A nanobody against the sulfate transporter/antisigma-factor antagonist STAS from Streptomyces

The nanobody covers a surface of this STAS protein made mostly of loops, with a few strand and helix residues. The patch combines a tryptophan, charged side chains of both signs and exposed backbone.

Target sequence: MLTVHRTRHHNGGAELTAYREAYTGGEWQLYVAGEFDEATTGPLADVLDDACRQRAWRIVIDCSAVTFADVAFLRALLTPHAHDIQVVLASPSTAVRRLLQATGTVNRFPVTRRAWSTPTR

Starting nanobody: QVQLQESGGGLVQPGGSLRLSCAASGFTFIIVNMYWVRQAPGEGREWVSVIRISTGKTYYADSVKGRFTIARDNVKNTLYLLMDSLKSDDTAVYYCAAETLDTETNVLDLHWGQGTQVTVSS

Structure prediction before any mutation:
Amino acid sequence: MLTVHRTRHHNGGAELTAYREAYTGGEWQLYVAGEFDEATTGPLADVLDDACRQRAWRIVIDCSAVTFADVAFLRALLTPHAHDIQVVLASPSTAVRRLLQATGTVNRFPVTRRAWSTPTR
Amino acid sequence: QVQLQESGGGLVQPGGSLRLSCAASGFTFIIVNMYWVRQAPGEGREWVSVIRISTGKTYYADSVKGRFTIARDNVKNTLYLLMDSLKSDDTAVYYCAAETLDTETNVLDLHWGQGTQVTVSS
Repeated sequence: MLTVHRTRHHNGGAELTAYREAYTGGEWQLYVAGEFDEATTGPLADVLDDACRQRAWRIVIDCSAVTFADVAFLRALLTPHAHDIQVVLASPSTAVRRLLQATGTVNRFPVTRRAWSTPTR
Repeated sequence: QVQLQESGGGLVQPGGSLRLSCAASGFTFIIVNMYWVRQAPGEGREWVSVIRISTGKTYYADSVKGRFTIARDNVKNTLYLLMDSLKSDDTAVYYCAAETLDTETNVLDLHWGQGTQVTVSS
């Protein structure tokens, strides 16, 4: 049986949905949308910290609907790297791509062409 | 051209063991992860195990933890899945997969082998 853990959160114009398939043993899938700055990124940072505590081997983040992102967003995305957890971006928006280019971190975040998928089968 | 070729499947009794091999060739990009994935008849693909090439760390699905071991021979570029204490539920086609990184585009691509049948039956 496939078990799905799902969390939704809204914070000041930022939206986060996280999925974890307990049966598959540690890949987390996140969807993020809206504006991410120091005021709005807290819930994302909390979910990423939780993935680290639960020893995810990879986190895939669909950030296609991110309309603004600053260094607070980047700082949150870098936290899993300290725990040897791969962060992969699906369909990064222009705002996200510009942030990574401006900060010289493009190579820290591989991109996947795999579409966001519903974890229910 | 990326090629993955699995071998080592077969018919085995419950409690038995098998070793699957996957020979990888034709890569012009960096391999970042290698996987074993299985598919039972009428079901979707189920992730079994992964090895991260940069660190050698291994991860397993709960259904196979303690029974299966993923290993890679870095010299021969060959991936193995050592399967012990096999159960009827392990019956499936087993696929090798590799994720490559295109360093020019920073895009991950996933490549699949042809699969090898494992049947666990009395």

Numbering is sequential along each chain, with no antibody scheme. At the start, binder Tyr35, Val50 and Tyr59 surround target Trp57, while binder Arg52 and Lys57 form salt bridges with target Asp84. In CDR3, Asn106 and Leu108 pair their backbone with that of target Val111.

All structures and binding outcomes here are computational estimates, and none has been measured. Each mutant makes two changes to the running best, initially the starting nanobody.

1. Problem: In which direction do Thr55 to Asn in CDR2 and Leu101 to Gln in CDR3 push binding? Solution: Upward, by prediction. Both old side chains only graze the target, whereas Asn55 hydrogen-bonds to target Asp84 and Gln101 rests against target Pro110. Their longer reach may outweigh losses elsewhere, including binder Asp109's salt bridge to target Arg113. This mutant becomes the running best.

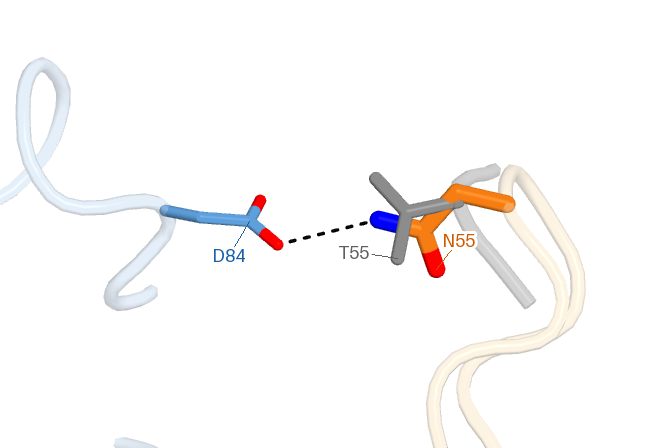
Thr55 to Asn beside target Asp84, with the old side chain gray, the new one orange and target residues blue. The close-ups each come from a single predicted structure, whose polar contacts are dashed; a bond that most other predictions lack is treated as absent in the text.

2. Problem: Do Val50 to His in CDR2 and Asn106 to Leu in CDR3 weaken or strengthen binding? Solution: They greatly weaken predicted binding. In the running best, Val50 touches target Trp57 and Asn106 hydrogen-bonds to the backbone of target Val106 and Val111. The mutant cannot be placed reliably on the target, so its contacts offer no explanation.

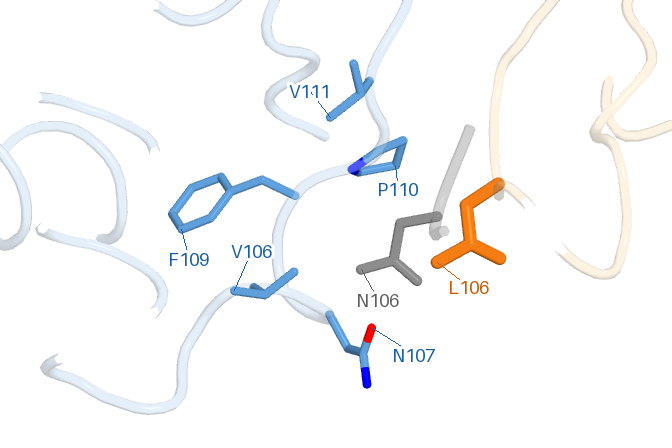
Asn106 to Leu, with target Val106, Asn107, Phe109, Pro110 and Val111.

3. Problem: Any binding penalty from Arg52 to Tyr in CDR2 and Leu110 to Asn in CDR3? Solution: Yes, a large predicted one. Tyrosine lacks the charge for Arg52's salt bridge to target Asp84, and asparagine may suit target Trp116 less well than leucine does. Both ideas are tentative, as no dependable binding arrangement emerges.

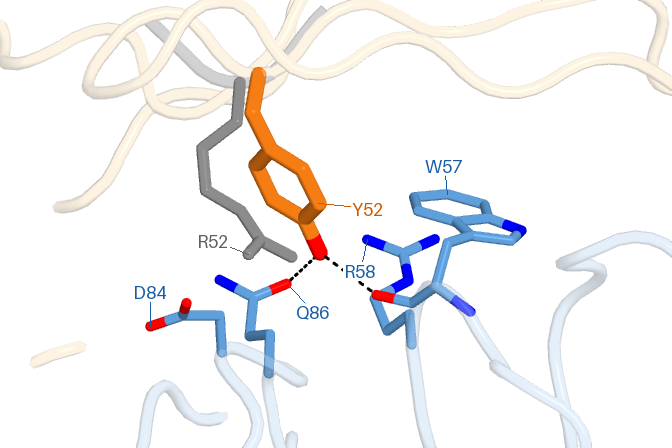
Arg52 to Tyr, with target Trp57, Arg58, Asp84 and Gln86.

4. Problem: Which way do Thr105 to Trp and Asn106 to Leu, both in CDR3, move binding? Solution: Downward, as computed. Trp105 adds contact with target Val106. Leu106 lies against target Asn107 and Pro110 and keeps the backbone pairing, but loses the hydrogen bond to target Val106's backbone. The added nonpolar contact apparently cannot replace that bond.

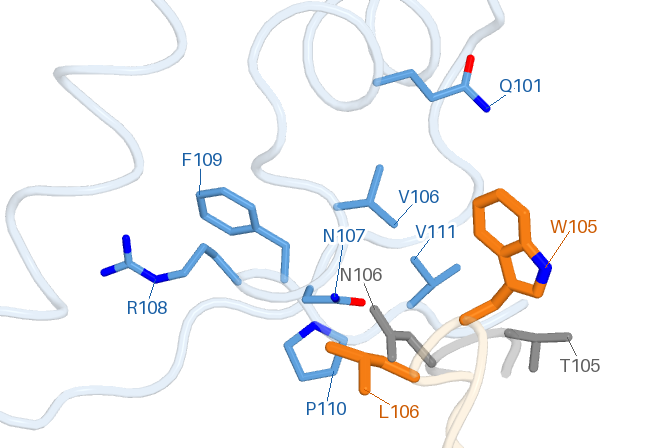
Asn106 to Leu and Thr105 to Trp, with target residues including Val106, Asn107, Pro110 and Val111.

5. Problem: Do Asn55 to His and Gln101 to Trp weaken or strengthen binding? Solution: They weaken it in the model. His55 still hydrogen-bonds to target Asp84, and Trp101 reaches target Asn107 as well as Pro110, so the local contacts do not explain the decline. The larger rings may disturb other positions, since binder Arg52 loses its bond to target Trp57's backbone.

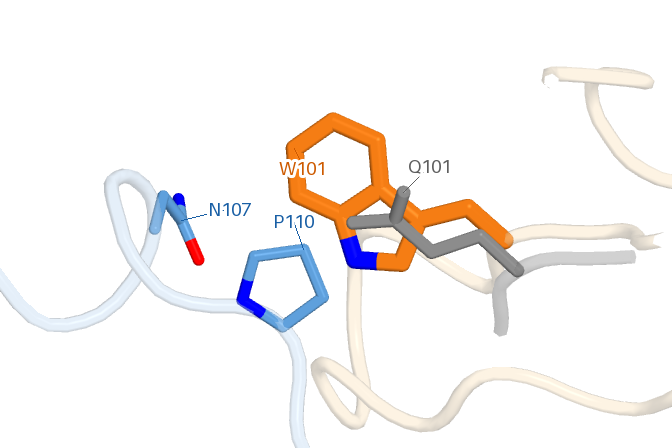
Gln101 to Trp, with target Asn107 and Pro110.

6. Problem: Is there a binding penalty from Arg52 to Trp and, in CDR3, Val107 to Ile? Solution: Yes, one is predicted. Trp52 lies across target Asp84, Ile85 and Gln86 but gives up arginine's salt bridge and hydrogen bonds to the target backbone. Binder position 107 only brushes the target either way, making the lost arginine the likelier cause.

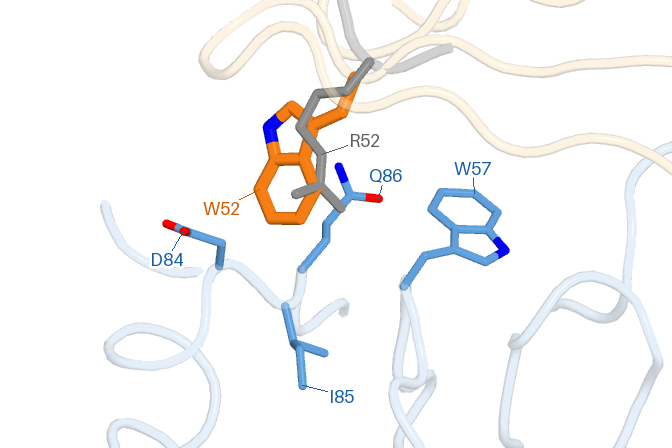
Arg52 to Trp, with target Trp57, Asp84, Ile85 and Gln86.

7. Problem: In which direction do Asn33 to Ile in CDR1 and Arg52 to Trp push binding? Solution: Sharply downward, by prediction. The mutant replaces a neighbor of target Trp57 and again removes a charged partner of target Asp84. It fares worse than mutant 6, hinting that Ile33 adds a cost, but its placement is too uncertain to show why.

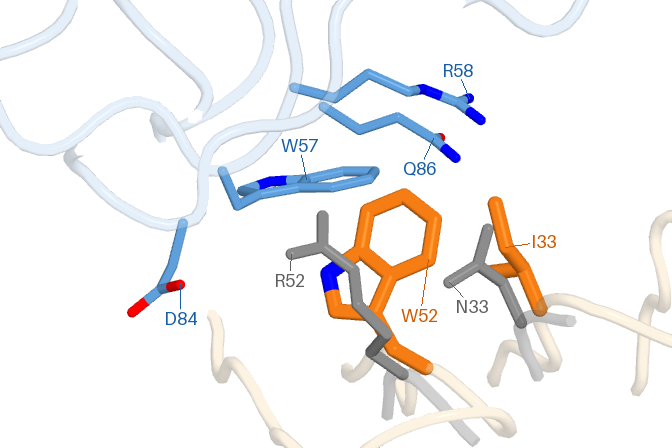
Arg52 to Trp and Asn33 to Ile, with target Trp57, Arg58, Asp84 and Gln86.

8. Problem: Do Asn33 to Tyr and Gln101 to Trp weaken or strengthen binding? Solution: They weaken computed binding. Tyr33 keeps contact with target Trp57, reaches target Arg58 and hydrogen-bonds to target Gln86, while Trp101 stays on target Pro110. However, hydrogen bonds vanish from binder Arg52 to target Trp57 and from binder Asn55 to target Asp84. The extra bulk may unsettle CDR2.

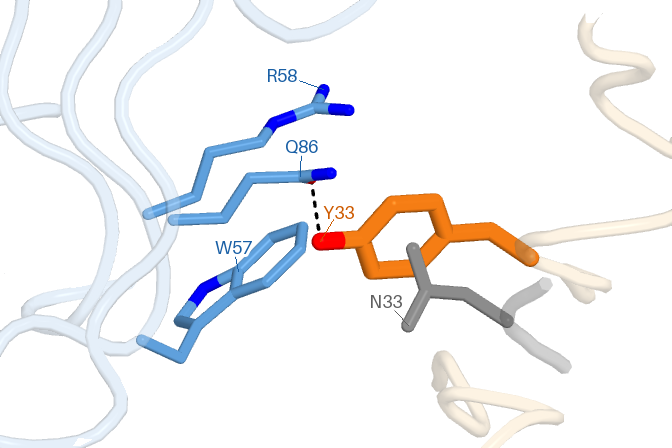
Asn33 to Tyr, with target Trp57, Arg58 and Gln86.

9. Problem: Any binding penalty from Tyr35 to Arg in CDR1 and Ser54 to Asp in CDR2? Solution: None; the prediction is a bonus. Arg35 stays against target Trp57 and trades tyrosine's hydrogen bond to target Arg58 for a salt bridge with target Glu27. That attraction plausibly outweighs repulsion from Arg58, while Asp54 merely skims target Gln86. This mutant becomes the running best.

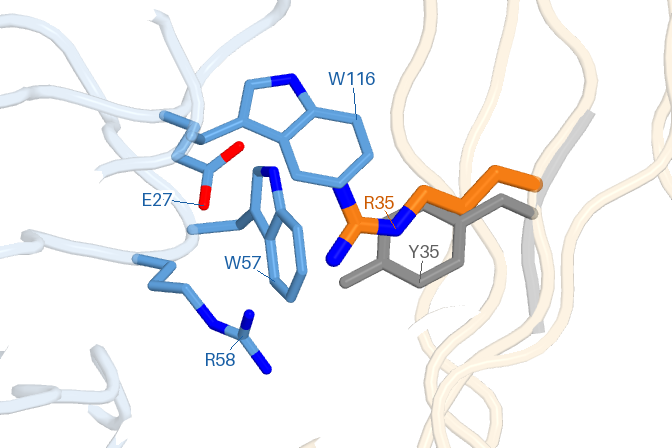
Tyr35 to Arg, with target Glu27, Trp57, Arg58 and Trp116.

10. Problem: Which way do Arg35 to Tyr and Asn55 to Thr move binding? Solution: Downward, in the model. Tyr35 recovers its hydrogen bond to target Arg58, but the salt bridge to target Glu27 and position 55's hydrogen bond to target Asp84 both disappear. Binder Asp54 remains, so it seems unable to sustain the earlier gain without them.

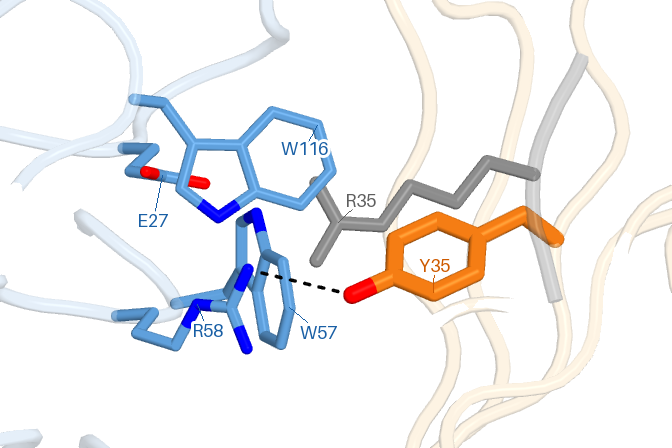
Arg35 to Tyr, with target Glu27, Trp57, Arg58 and Trp116.

11. Problem: Do Val50 to Phe and Lys57 to Tyr, both in CDR2, weaken or strengthen binding? Solution: They are predicted to weaken it greatly. Tyr57 loses lysine's salt bridge to target Asp84. Phe50 still meets target Trp57, but the nanobody shifts and its Arg35 leaves that ring. Lost charge and crowding may both contribute.

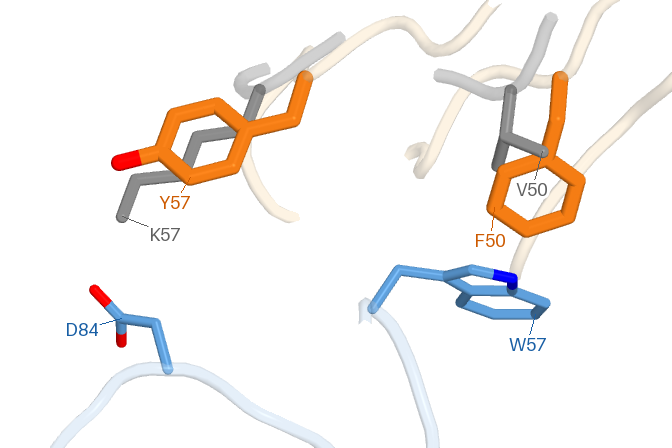
Val50 to Phe and Lys57 to Tyr, with target Trp57 and Asp84.

12. Problem: Do Arg35 to Pro and Asn55 to Phe carry a binding penalty? Solution: Yes, a computed one. Pro35 touches target Trp116 instead of Glu27 and Trp57, and Phe55 finds no lasting partner. Target Asp84 loses both binder Asn55's hydrogen bond and binder Arg52's salt bridge, suggesting that these nonpolar replacements serve the acidic sites poorly.

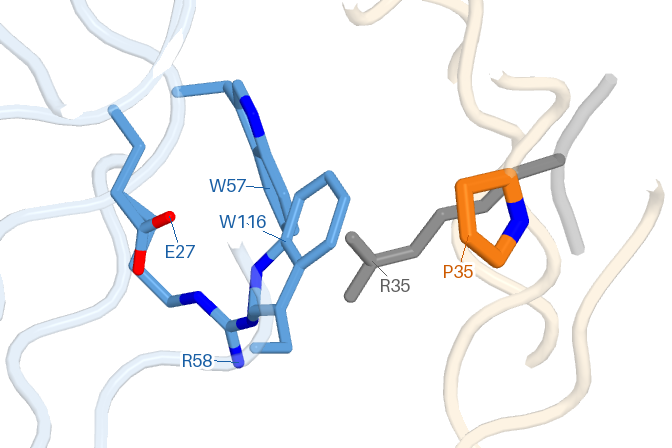
Arg35 to Pro, with target Glu27, Trp57, Arg58 and Trp116.

13. Problem: In which direction do Arg35 to Val and Leu110 to Phe push binding? Solution: Steeply downward, by prediction. Short, uncharged Val35 reaches neither target Glu27 nor Trp57, and target Asp84 loses the same links as in mutant 12. Phe110 gains contact with target Trp116, apparently too little to compensate.

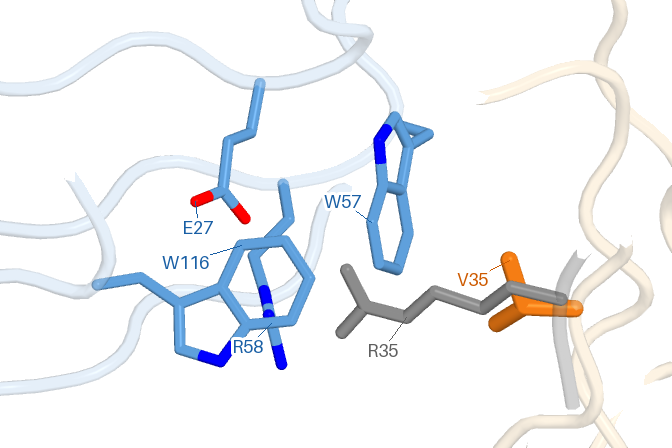
Arg35 to Val, with target Glu27, Trp57, Arg58 and Trp116.

14. Problem: Do Asn33 to Ile and Arg52 to Leu weaken or strengthen binding? Solution: They weaken modelled binding severely. Both new side chains touch target Trp57, but Leu52 cannot reproduce arginine's salt bridge and hydrogen bond to target Asp84. Binder Asn55 lets go of that aspartate too. Hydrophobic contact seems a poor substitute for this polar network.

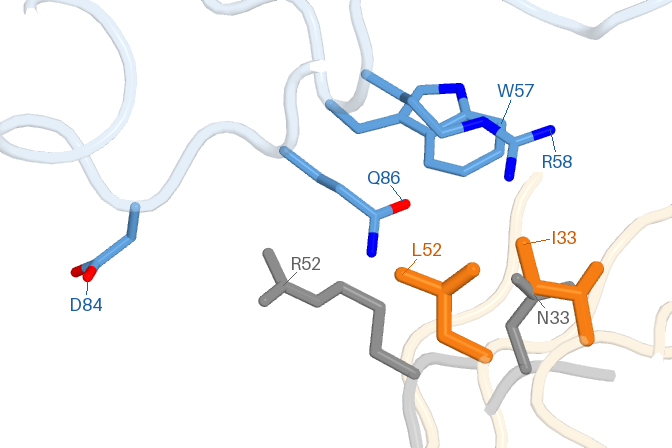
Arg52 to Leu and Asn33 to Ile, with target Trp57, Arg58, Asp84 and Gln86.

15. Problem: Any binding penalty from Asp102 to Asn and Asp109 to Glu, both in CDR3? Solution: None; a bonus is predicted. Neither position holds a steady contact before or after, so the effect is probably indirect. Elsewhere, binder Arg35 gains a hydrogen bond to target Thr24, binder Leu110 settles against that threonine, and binder Val50 meets target Gly25. A closer fit to this loop may explain the gain. This mutant becomes the running best.

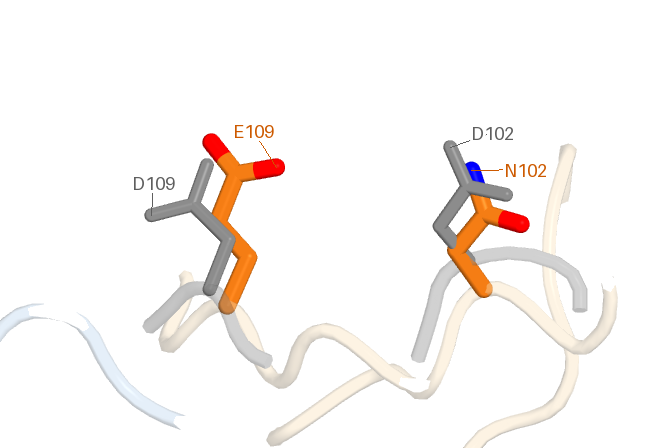
Asp109 to Glu and Asp102 to Asn, with no target residue near enough to draw.

16. Problem: Which way do Arg35 to Tyr and Asn55 to Thr move binding from this running best? Solution: Far downward, as computed. The links to target Glu27 and Asp84 go, as in mutant 10, but now so do Arg35's hydrogen bonds to target Thr24. The nanobody shifts, and its framework Trp47 loses backbone pairing with target Ala22. The same changes may cost more because more now depends on Arg35.

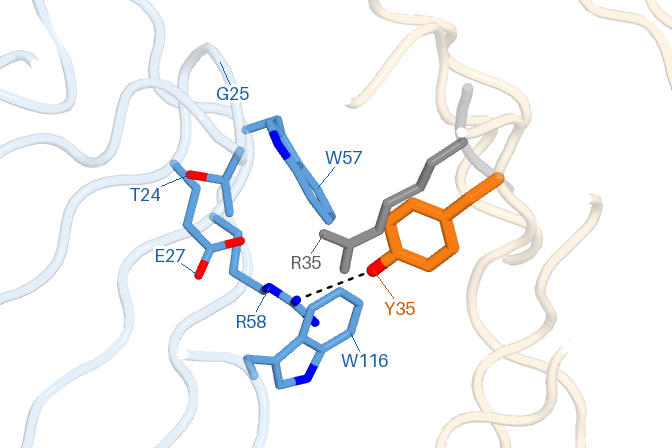
Arg35 to Tyr, with target residues including Thr24, Glu27, Trp57 and Arg58.

17. Problem: Do Val50 to Lys and Asp54 to Pro weaken or strengthen binding? Solution: They greatly weaken expected binding. Pro54 removes a like charge near target Asp84, which might seem helpful. But Lys50 keeps target Trp57 while losing Gly25, the nanobody moves, and its Arg35 parts from target Thr24 and Trp57. A long, charged side chain probably fits valine's space poorly.

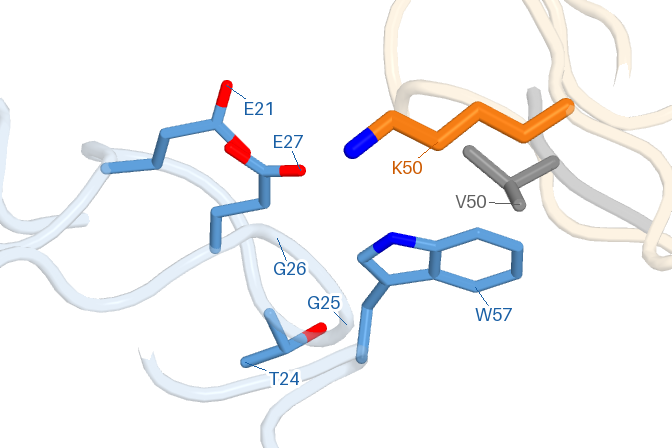
Val50 to Lys, with target residues including Thr24, Gly25, Glu27 and Trp57.

18. Problem: Is there a binding penalty from Val50 to His and Leu110 to Tyr? Solution: Yes, a heavy one in the model. His50 adds a hydrogen bond to target Trp57 but loses Gly25, while Tyr110 leaves target Thr24 and only grazes target Thr112 and Trp116. Binder Arg35 and Val37 also lose contacts with Thr24, suggesting that the rings disrupt the fit to that loop.

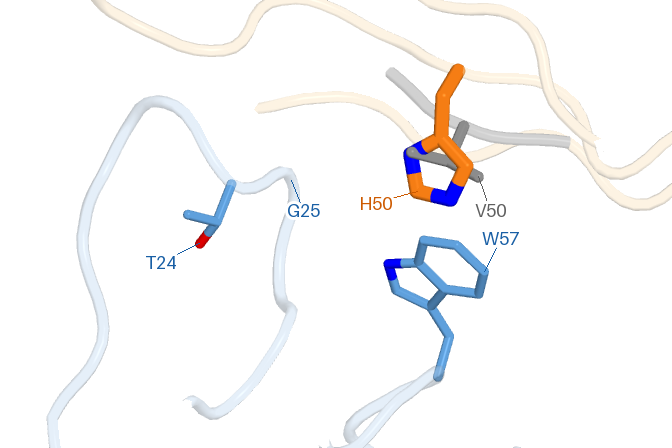
Val50 to His, with target Thr24, Gly25 and Trp57.

The best design overall is mutant 15, which has a confidently modelled interface and is predicted to bind far better than the start. It carries Tyr35 to Arg, Ser54 to Asp, Thr55 to Asn, Leu101 to Gln, Asp102 to Asn and Asp109 to Glu.

Final nanobody: QVQLQESGGGLVQPGGSLRLSCAASGFTFIIVNMRWVRQAPGEGREWVSVIRIDNGKTYYADSVKGRFTIARDNVKNTLYLLMDSLKSDDTAVYYCAAETQNTETNVLELHWGQGTQVTVSS

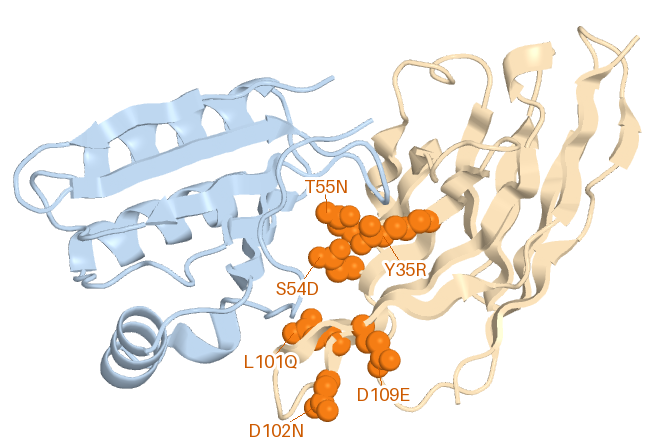
The whole final complex, with the target pale blue, the binder pale orange and side chains that differ from the start as orange spheres.

Because changes come in pairs, preferences at single positions are inferences. The predictions favor positive and polar partners for the target's acidic residues: binder Arg35 for target Glu27 and nearby Thr24, and binder Arg52, Asn55 and Lys57 for target Asp84. Binder Glu99 likewise complements target Arg58.

They also favor a compact valine at binder position 50, against target Gly25 and Trp57, with binder Asn33 and Tyr59 flanking that tryptophan. Binder Val37, Trp47, Leu110 and Trp112 cover the loop around target Thr24. In CDR3, Gln101, Asn106 and Leu108 engage the target stretch from Val106 to Val111 through packing and backbone hydrogen bonds.

The predictions disfavor larger side chains at binder position 50, tryptophan at 101, leucine at 106, and asparagine or aromatics at 110. They consistently argue against trading the charges at 35, 52 and 57 for aromatic or hydrophobic groups, even when the replacement still touches the target.